Student: The target is the iron-sulfur cluster assembly protein CyaY, from Gammaproteobacteria: MNEAEFLAEAEATLLALEDAIDECEGALDFESSSGILTIDCEDTDTQVIVSRQLAMQQIWVAAKSGGFHCQWDDGQWRCTTTGESLHELLNRVLTEQSDGPITL

The starting nanobody, numbered sequentially along its chain, is: EVQLVESGGGLVQAGGSLRLSCAASGSDISIDHVGWYRQAPGKQRVVVASIFNGGEIYYSNSVKGRFTISRDNAKNTVYLQMNSLKPEDTAVYYCWLFTSRARSYWGQGTQVTVSS

Predicted complex (target, then binder):
Amino acid sequence: MNEAEFLAEAEATLLALEDAIDECEGALDFESSSGILTIDCEDTDTQVIVSRQLAMQQIWVAAKSGGFHCQWDDGQWRCTTTGESLHELLNRVLTEQSDGPITL
Amino acid sequence: EVQLVESGGGLVQAGGSLRLSCAASGSDISIDHVGWYRQAPGKQRVVVASIFNGGEIYYSNSVKGRFTISRDNAKNTVYLQMNSLKPEDTAVYYCWLFTSRARSYWGQGTQVTVSS
Repeated sequence: MNEAEFLAEAEATLLALEDAIDECEGALDFESSSGILTIDCEDTDTQVIVSRQLAMQQIWVAAKSGGFHCQWDDGQWRCTTTGESLHELLNRVLTEQSDGPITL
Repeated sequence: EVQLVESGGGLVQAGGSLRLSCAASGSDISIDHVGWYRQAPGKQRVVVASIFNGGEIYYSNSVKGRFTISRDNAKNTVYLQMNSLKPEDTAVYYCWLFTSRARSYWGQGTQVTVSS
């Protein structure tokens, strides 16, 4: 994946996550700034940070359970250590930081 | 309470160097995700460098090779060594933590001005 392709896919991904978070009103809120998406988990007063990392061509996720790196793999973002898709990873960490299940 | 006290900003000529410091209290930076962000006038706040909570270090492409992030766990302090400064590096620099309790905290910011 070249730089332009990475930026396009990463930006589209972050925007889609923002739209999905809007549908979780009451459980999640967010703030975004130049490739950094801060997700507020209302139930626990904690956060999950999703950021694009151009030099590594990855999306990084910081959560209570740890840090995760997602790489573009044949049409999806996939966590390099757990094998989860980005959506699977986010649903898991957000659910862990909420009073109920979160599905983005 | 988590508190961040930044220092080391100032005015410097292009090609010069500055070292920023961020002394943290109320959190253990050895296990935190720590970083430096900057915001130029009229621009969004962007990441400059960070140390991920697993120890991995990131630099933005614009500063790679010129800036070095480090931490001194005994002093609970994060540093940003800035060499070969350019006018484009002019910004307010913010220290940032994401703690093991999954909360983020910002310093007040320190101004860095690089004259041509």

Tutor: None of these binders has been made or tested, so all structures and binding effects are predictions.

Student: The first round makes two changes to the binder, F52P in CDR2 and R103P in CDR3. What happens?

Tutor: The pair is predicted to destabilize the complex severely. In the starting design, F52 rests against the target's W60 and G67, and R103 forms a salt bridge with the target's D45. The variant has no reliable pose. Proline supplies neither a ring face as broad as phenylalanine's nor a charge, and it restricts the backbone, so either change could be responsible.

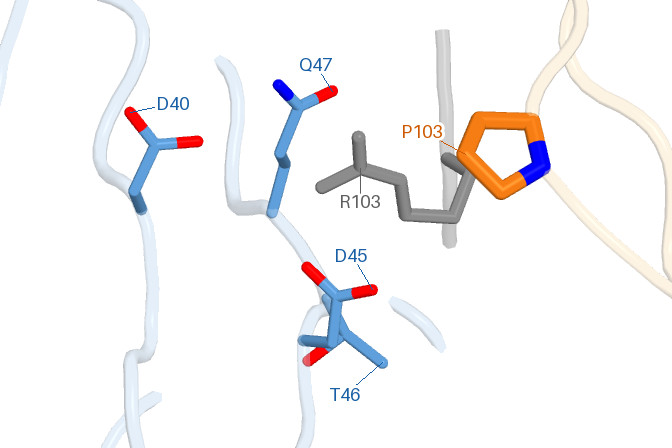
R103P overlaid on the earlier pose near D45, T46 and Q47, with the old side chain gray, the new one orange and target residues blue. Each close-up shows one of several predicted models, with close polar atoms joined by dashes; only those that persist from model to model count as bonds in the text.

Student: What about F52Y with F98A?

Tutor: The calculation strongly disfavors them. F98, in CDR3, lies across the target's strand residues Q47, I49, A62 and A63. Alanine would leave much of that surface uncovered, which seems more disruptive than adding a hydroxyl at 52. But no convincing pose emerges, and the effects can't be separated.

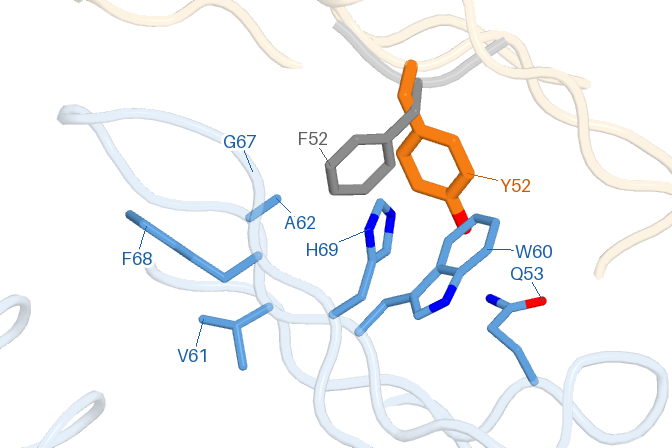
F52Y overlaid on the earlier pose, near target residues W60, G67, F68 and H69.

Student: And F98I together with R103D?

Tutor: This is expected to be a far weaker binder. Isoleucine replaces a flat ring with a smaller, branched group, while aspartate would put a negative charge where arginine paired with the target's acidic D45. Both are plausible liabilities, though the binder's placement is too uncertain to tell.

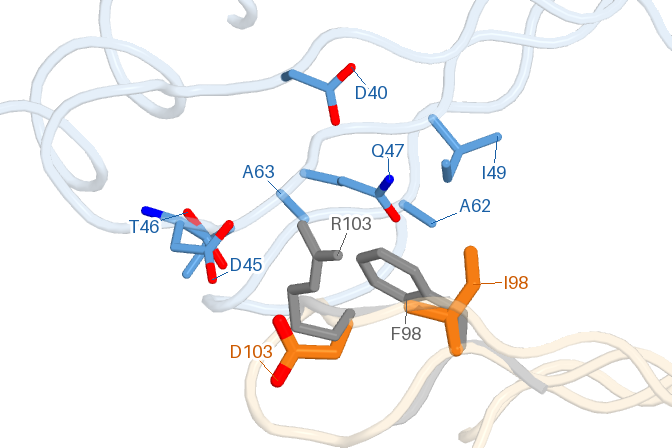
F98I and R103D overlaid on the earlier pose, near target residues D45, Q47, I49 and A62.

Student: How does A102I fare, also in CDR3?

Tutor: Predicted affinity decreases sharply. A102 sits against the target's T46 and K64 and makes a backbone-to-backbone hydrogen bond with its Q47. With isoleucine, no dependable pose is found. Branching right beside the backbone may interfere with that close pairing.

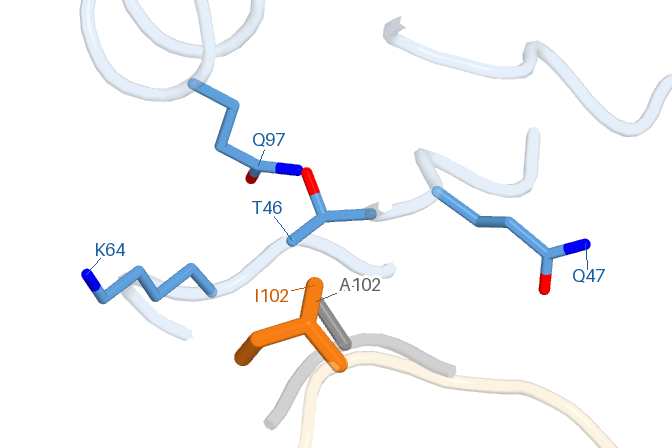
A102I beside target residues T46, Q47 and K64.

Student: Suppose we combine F52T with S104G in CDR3.

Tutor: Predicted affinity is about unchanged, so the starting design remains the running best. T52 loses steady contact with the target. G104 keeps the backbone hydrogen bond to the target's Q47 but loses the one from serine's side chain. Meanwhile, the binder's Y58 reaches the target's H69, and R103 adds a hydrogen bond to the backbone of the target's D45, which may compensate.

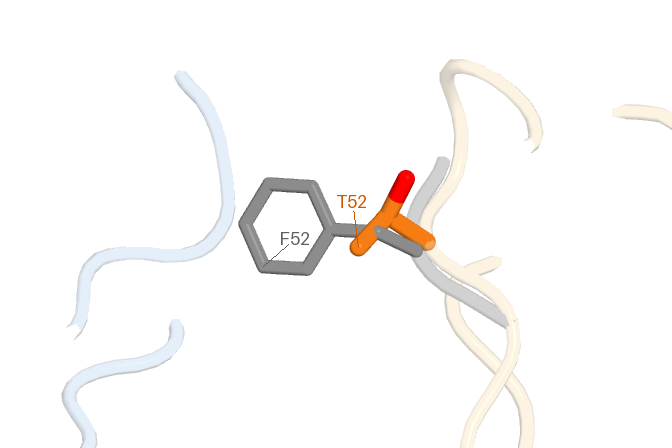
F52T, with the old binder overlaid on the new pose and no target residue near enough to draw.

Student: What does F98L do alone?

Tutor: It is disfavored by the calculation. Leucine is still hydrophobic, yet the model can no longer place the binder with confidence. That suggests the patch around the target's I49 and A62 needs the breadth of an aromatic ring.

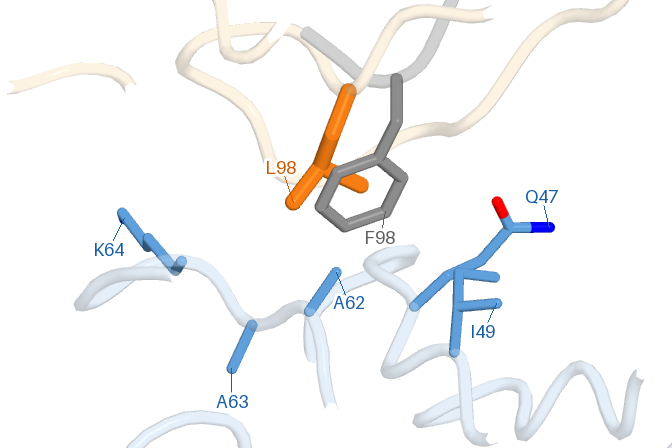
F98L beside target residues Q47, I49, A62 and A63.

Student: And I29V, in CDR1?

Tutor: That is predicted to stabilize the complex, and it becomes the running best. Neither isoleucine nor valine touches the target consistently. The binder's R103 gains a hydrogen bond to the backbone of the target's D45, but the contacts don't explain how position 29 would cause that.

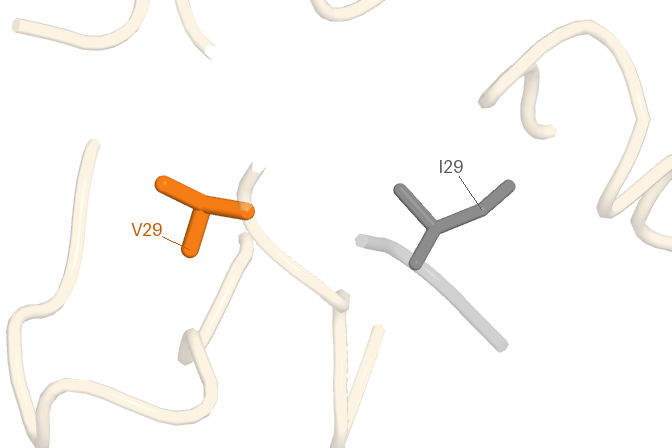
I29V, with the old binder overlaid on the new pose and no target residue within drawing range.

Student: With V29 in place, what comes of A102T?

Tutor: A much weaker binder is expected. Threonine retains alanine's contacts with the target's T46, K64 and Q47, and the binder's V47 even gains one with the target's Q53, so the contacts don't account for the drop. Like isoleucine, though, threonine branches at its beta carbon, a shape that may fit poorly here.

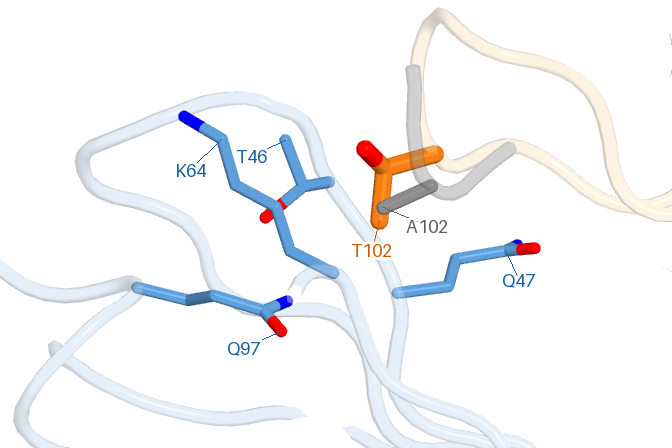
A102T beside target residues T46, Q47 and K64.

Student: What about Y58A, in CDR2?

Tutor: Predicted affinity increases, and this change joins the running best. The tyrosine was leaning on the target's A55, whereas alanine meets the neighboring M56. A small side chain may let CDR2 settle more closely against this helical part of the target.

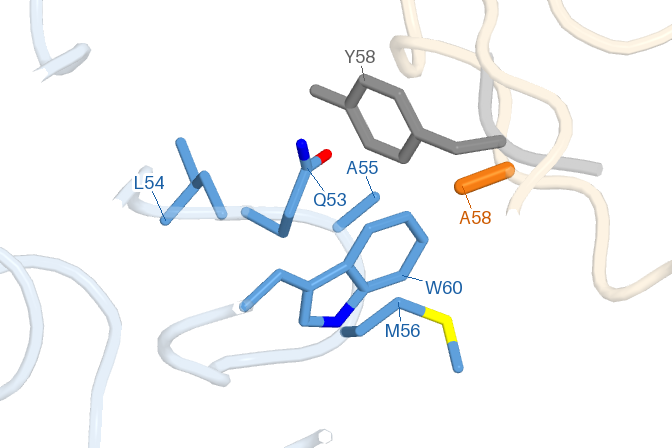
Y58A near target residues A55, M56 and W60.

Student: How about F52L with S104G?

Tutor: Together they are strongly disfavored by the calculation. F52 now covers the target's W60, G67, F68 and H69, and leucine keeps these except F68. G104 again holds the target's Q47 only by a backbone hydrogen bond. The similar pair with threonine was tolerated earlier, so these contacts may matter more with A58 present, but neither change is isolated.

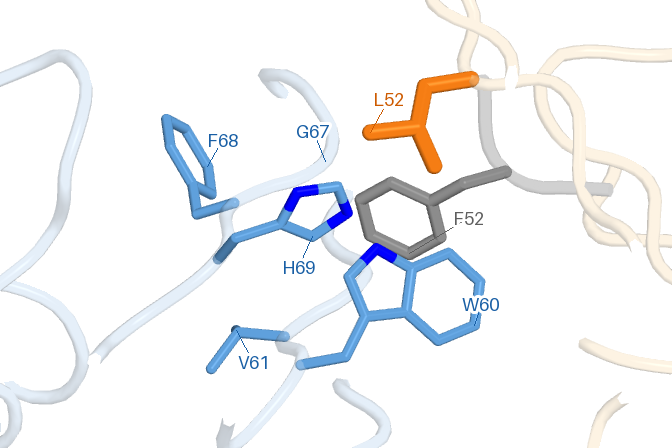
F52L beside target residues W60, G67, F68 and H69.

Student: And F52N with F98L?

Tutor: The complex is predicted to be greatly destabilized, with no trustworthy pose. The binder gives up the ring against the target's W60 and the ring against its I49. F98L was already unfavorable alone, so the share due to the small, polar asparagine is unclear.

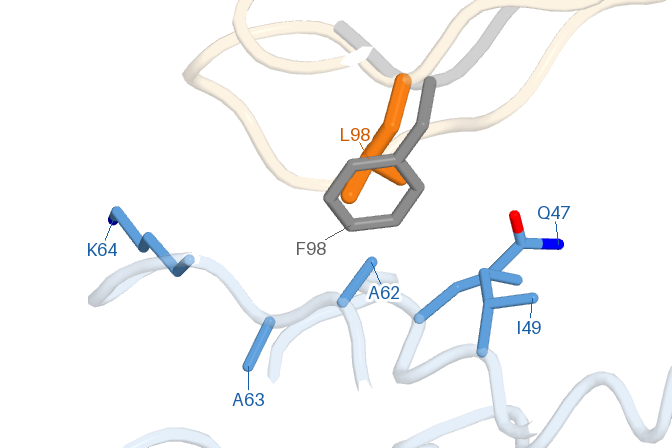
F98L near target residues Q47, I49, A62 and A63.

Student: What happens with G54D and Y59V, both in CDR2?

Tutor: The variant is expected to be a stronger binder, and both changes enter the running best. G54 had no lasting contact, while aspartate just brushes the target's H69. Position 59 only grazes the target's A55, before and after. A carboxylate can suit a histidine neighbor, but such faint contacts don't establish why the pair helps.

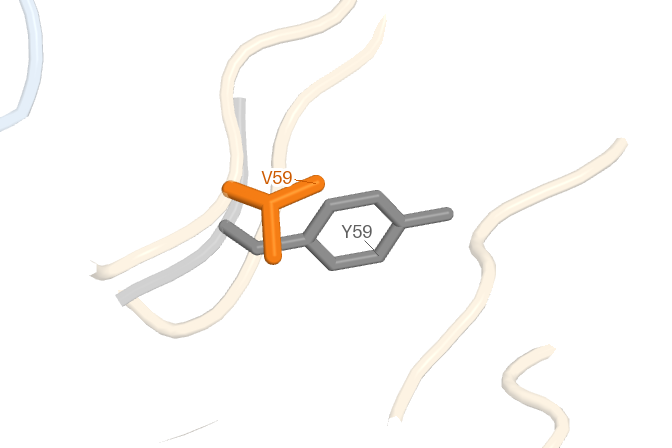
Y59V, with no target residue close enough to be shown.

Student: Next, H33Y in CDR1 together with A102Q?

Tutor: The calculation favors this pair, making it the running best. H33 touched only the target's W60. Tyrosine also reaches I49 and hydrogen-bonds to S51 and Q53, so its ring and hydroxyl both find partners. Q102, unbranched at the beta carbon, preserves alanine's contacts.

Elsewhere, the binder's R45 and S50 gain hydrogen bonds to the target's S34 and Q53, respectively, and F52 trades the target's Q53 and M56 for V61. Tyrosine looks the likelier contributor, but the changes came together.

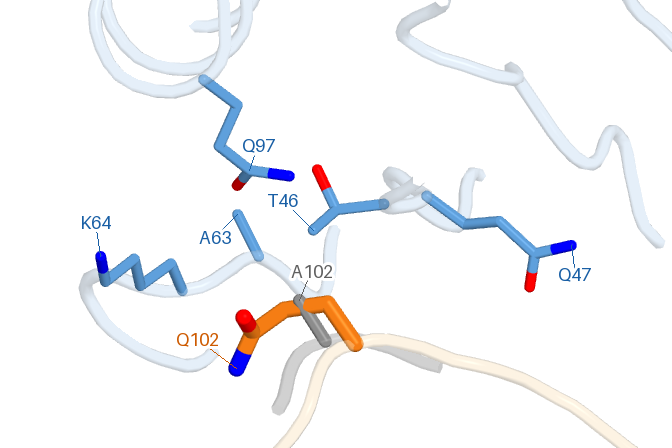
A102Q beside target residues T46, Q47 and K64.

Student: What does Y33L do to that design?

Tutor: Predicted affinity decreases. Leucine keeps the target's W60 but loses I49 and the hydrogen bonds to S51 and Q53. CDR2 contacts also rearrange, with the binder's E56 losing its hydrogen bond to the target's H69. This supports a role for tyrosine's reach and polar tip.

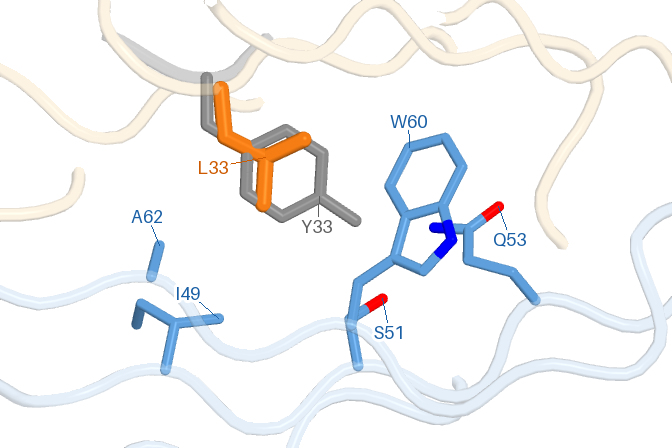
Y33L near target residues I49, S51, Q53 and W60.

Student: And A58W with R103V?

Tutor: They are predicted to destabilize the complex heavily, and the pose becomes uncertain. A58 is tucked against the target's M56 and W60, where tryptophan may be too large. Valine cannot maintain the salt bridge to the target's D45. Either could account for the result.

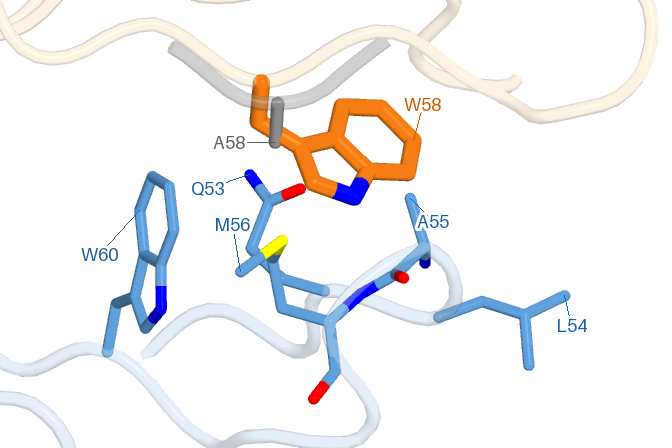
A58W overlaid on the earlier pose, near target residues A55, M56 and W60.

Student: How does F98Y compare?

Tutor: The calculation finds little difference, and the running best keeps F98. Tyrosine covers the same target residues and adds hydrogen bonds to the backbone of Q47 and A62. Those may only repay the cost of taking a hydroxyl out of water. The ring appears to be what counts.

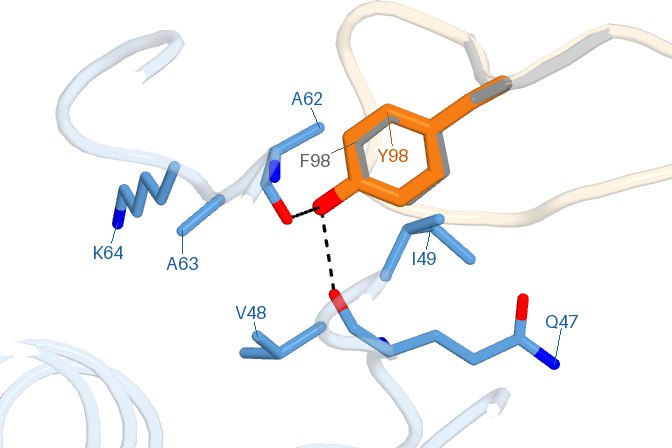
F98Y beside target residues Q47, I49, A62 and A63.

Student: What if A58Y restores the original tyrosine?

Tutor: That is expected to give a weaker binder. Position 58 leaves the target's M56 and W60 for A55, and hydrogen bonds disappear between the binder's S50 and the target's Q53, and between the binder's N61 and the target's E3. Again, bulk here seems to hold the surfaces apart.

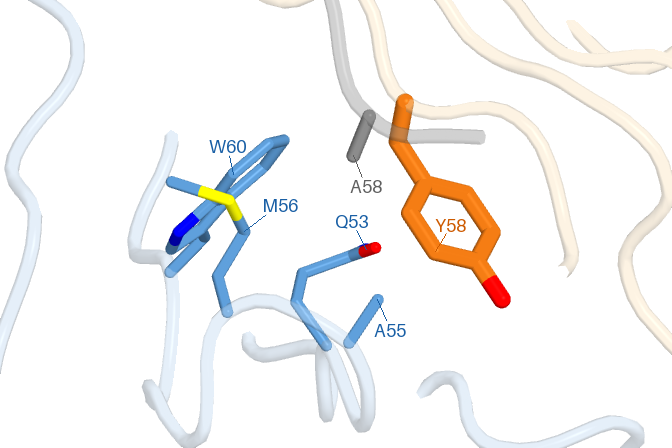
A58Y near target residues Q53, A55, M56 and W60.

Student: And Q102L?

Tutor: Predicted affinity stays roughly level, so Q102 is retained. Leucine makes the same contacts with the target's T46 and K64 and the same backbone bond to Q47. Glutamine's amide therefore seems dispensable. Leucine branches farther out than isoleucine or threonine, which fits the idea that beta branching is the problem, although those were tried in earlier designs.

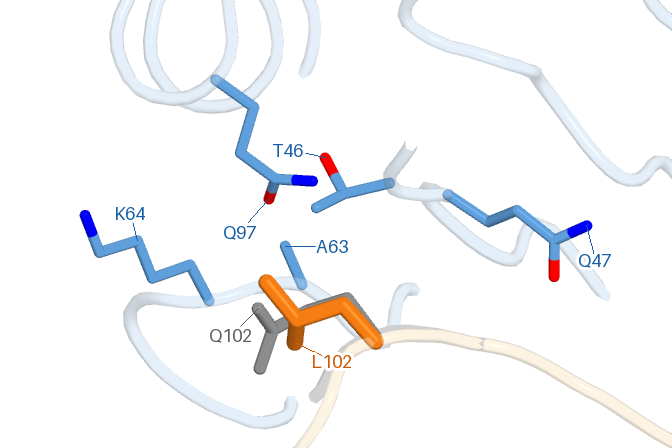
Q102L beside target residues T46, Q47 and K64.

Student: Which design comes out best overall?

Tutor: The one carrying I29V, H33Y, G54D, Y58A, Y59V and A102Q. It has a confidently modelled interface and is expected to be a much stronger binder than the start. Its sequence is: EVQLVESGGGLVQAGGSLRLSCAASGSDVSIDYVGWYRQAPGKQRVVVASIFNDGEIAVSNSVKGRFTISRDNAKNTVYLQMNSLKPEDTAVYYCWLFTSRQRSYWGQGTQVTVSS

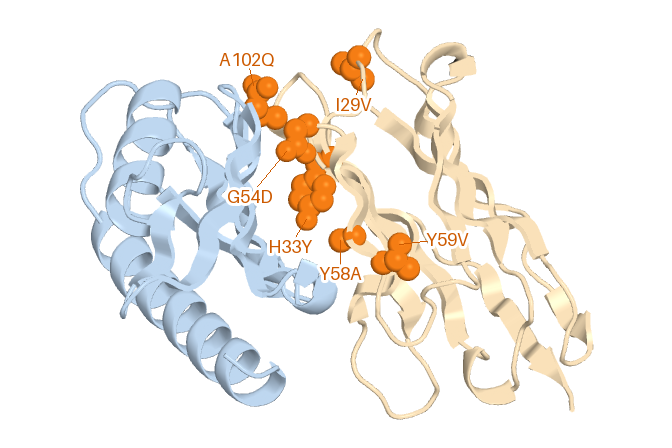
The whole final complex, with the target pale blue, the binder pale orange and side chains that differ from the start as orange spheres.

Student: So what does this target want from a binder?

Tutor: The predictions favor aromatic rings laid across its strands. That means phenylalanine or tyrosine at binder position 98, over the target's Q47, I49, A62 and A63, and tyrosine at 33, spanning I49 and W60 while bonding to S51 and Q53. F52 covers the target's W60 and G67 through H69, though it was never changed alone and one design tolerated its loss.

In CDR3, they favor holding the target's Q47 through positions 102 and 104, with alanine, glutamine or leucine at 102. R103 pairs with the target's D45, and every replacement fared badly, though always alongside another change. In CDR2, a small residue at 58 suits the target's M56 and W60, while the binder's D54 and E56 hydrogen-bond to its H69. The binder's Y37, W96 and W106 add packing on the target's I36, but were never varied.

The calculations argue against nonaromatic residues at 98, leucine at 33, bulky rings at 58 and beta-branched side chains at 102.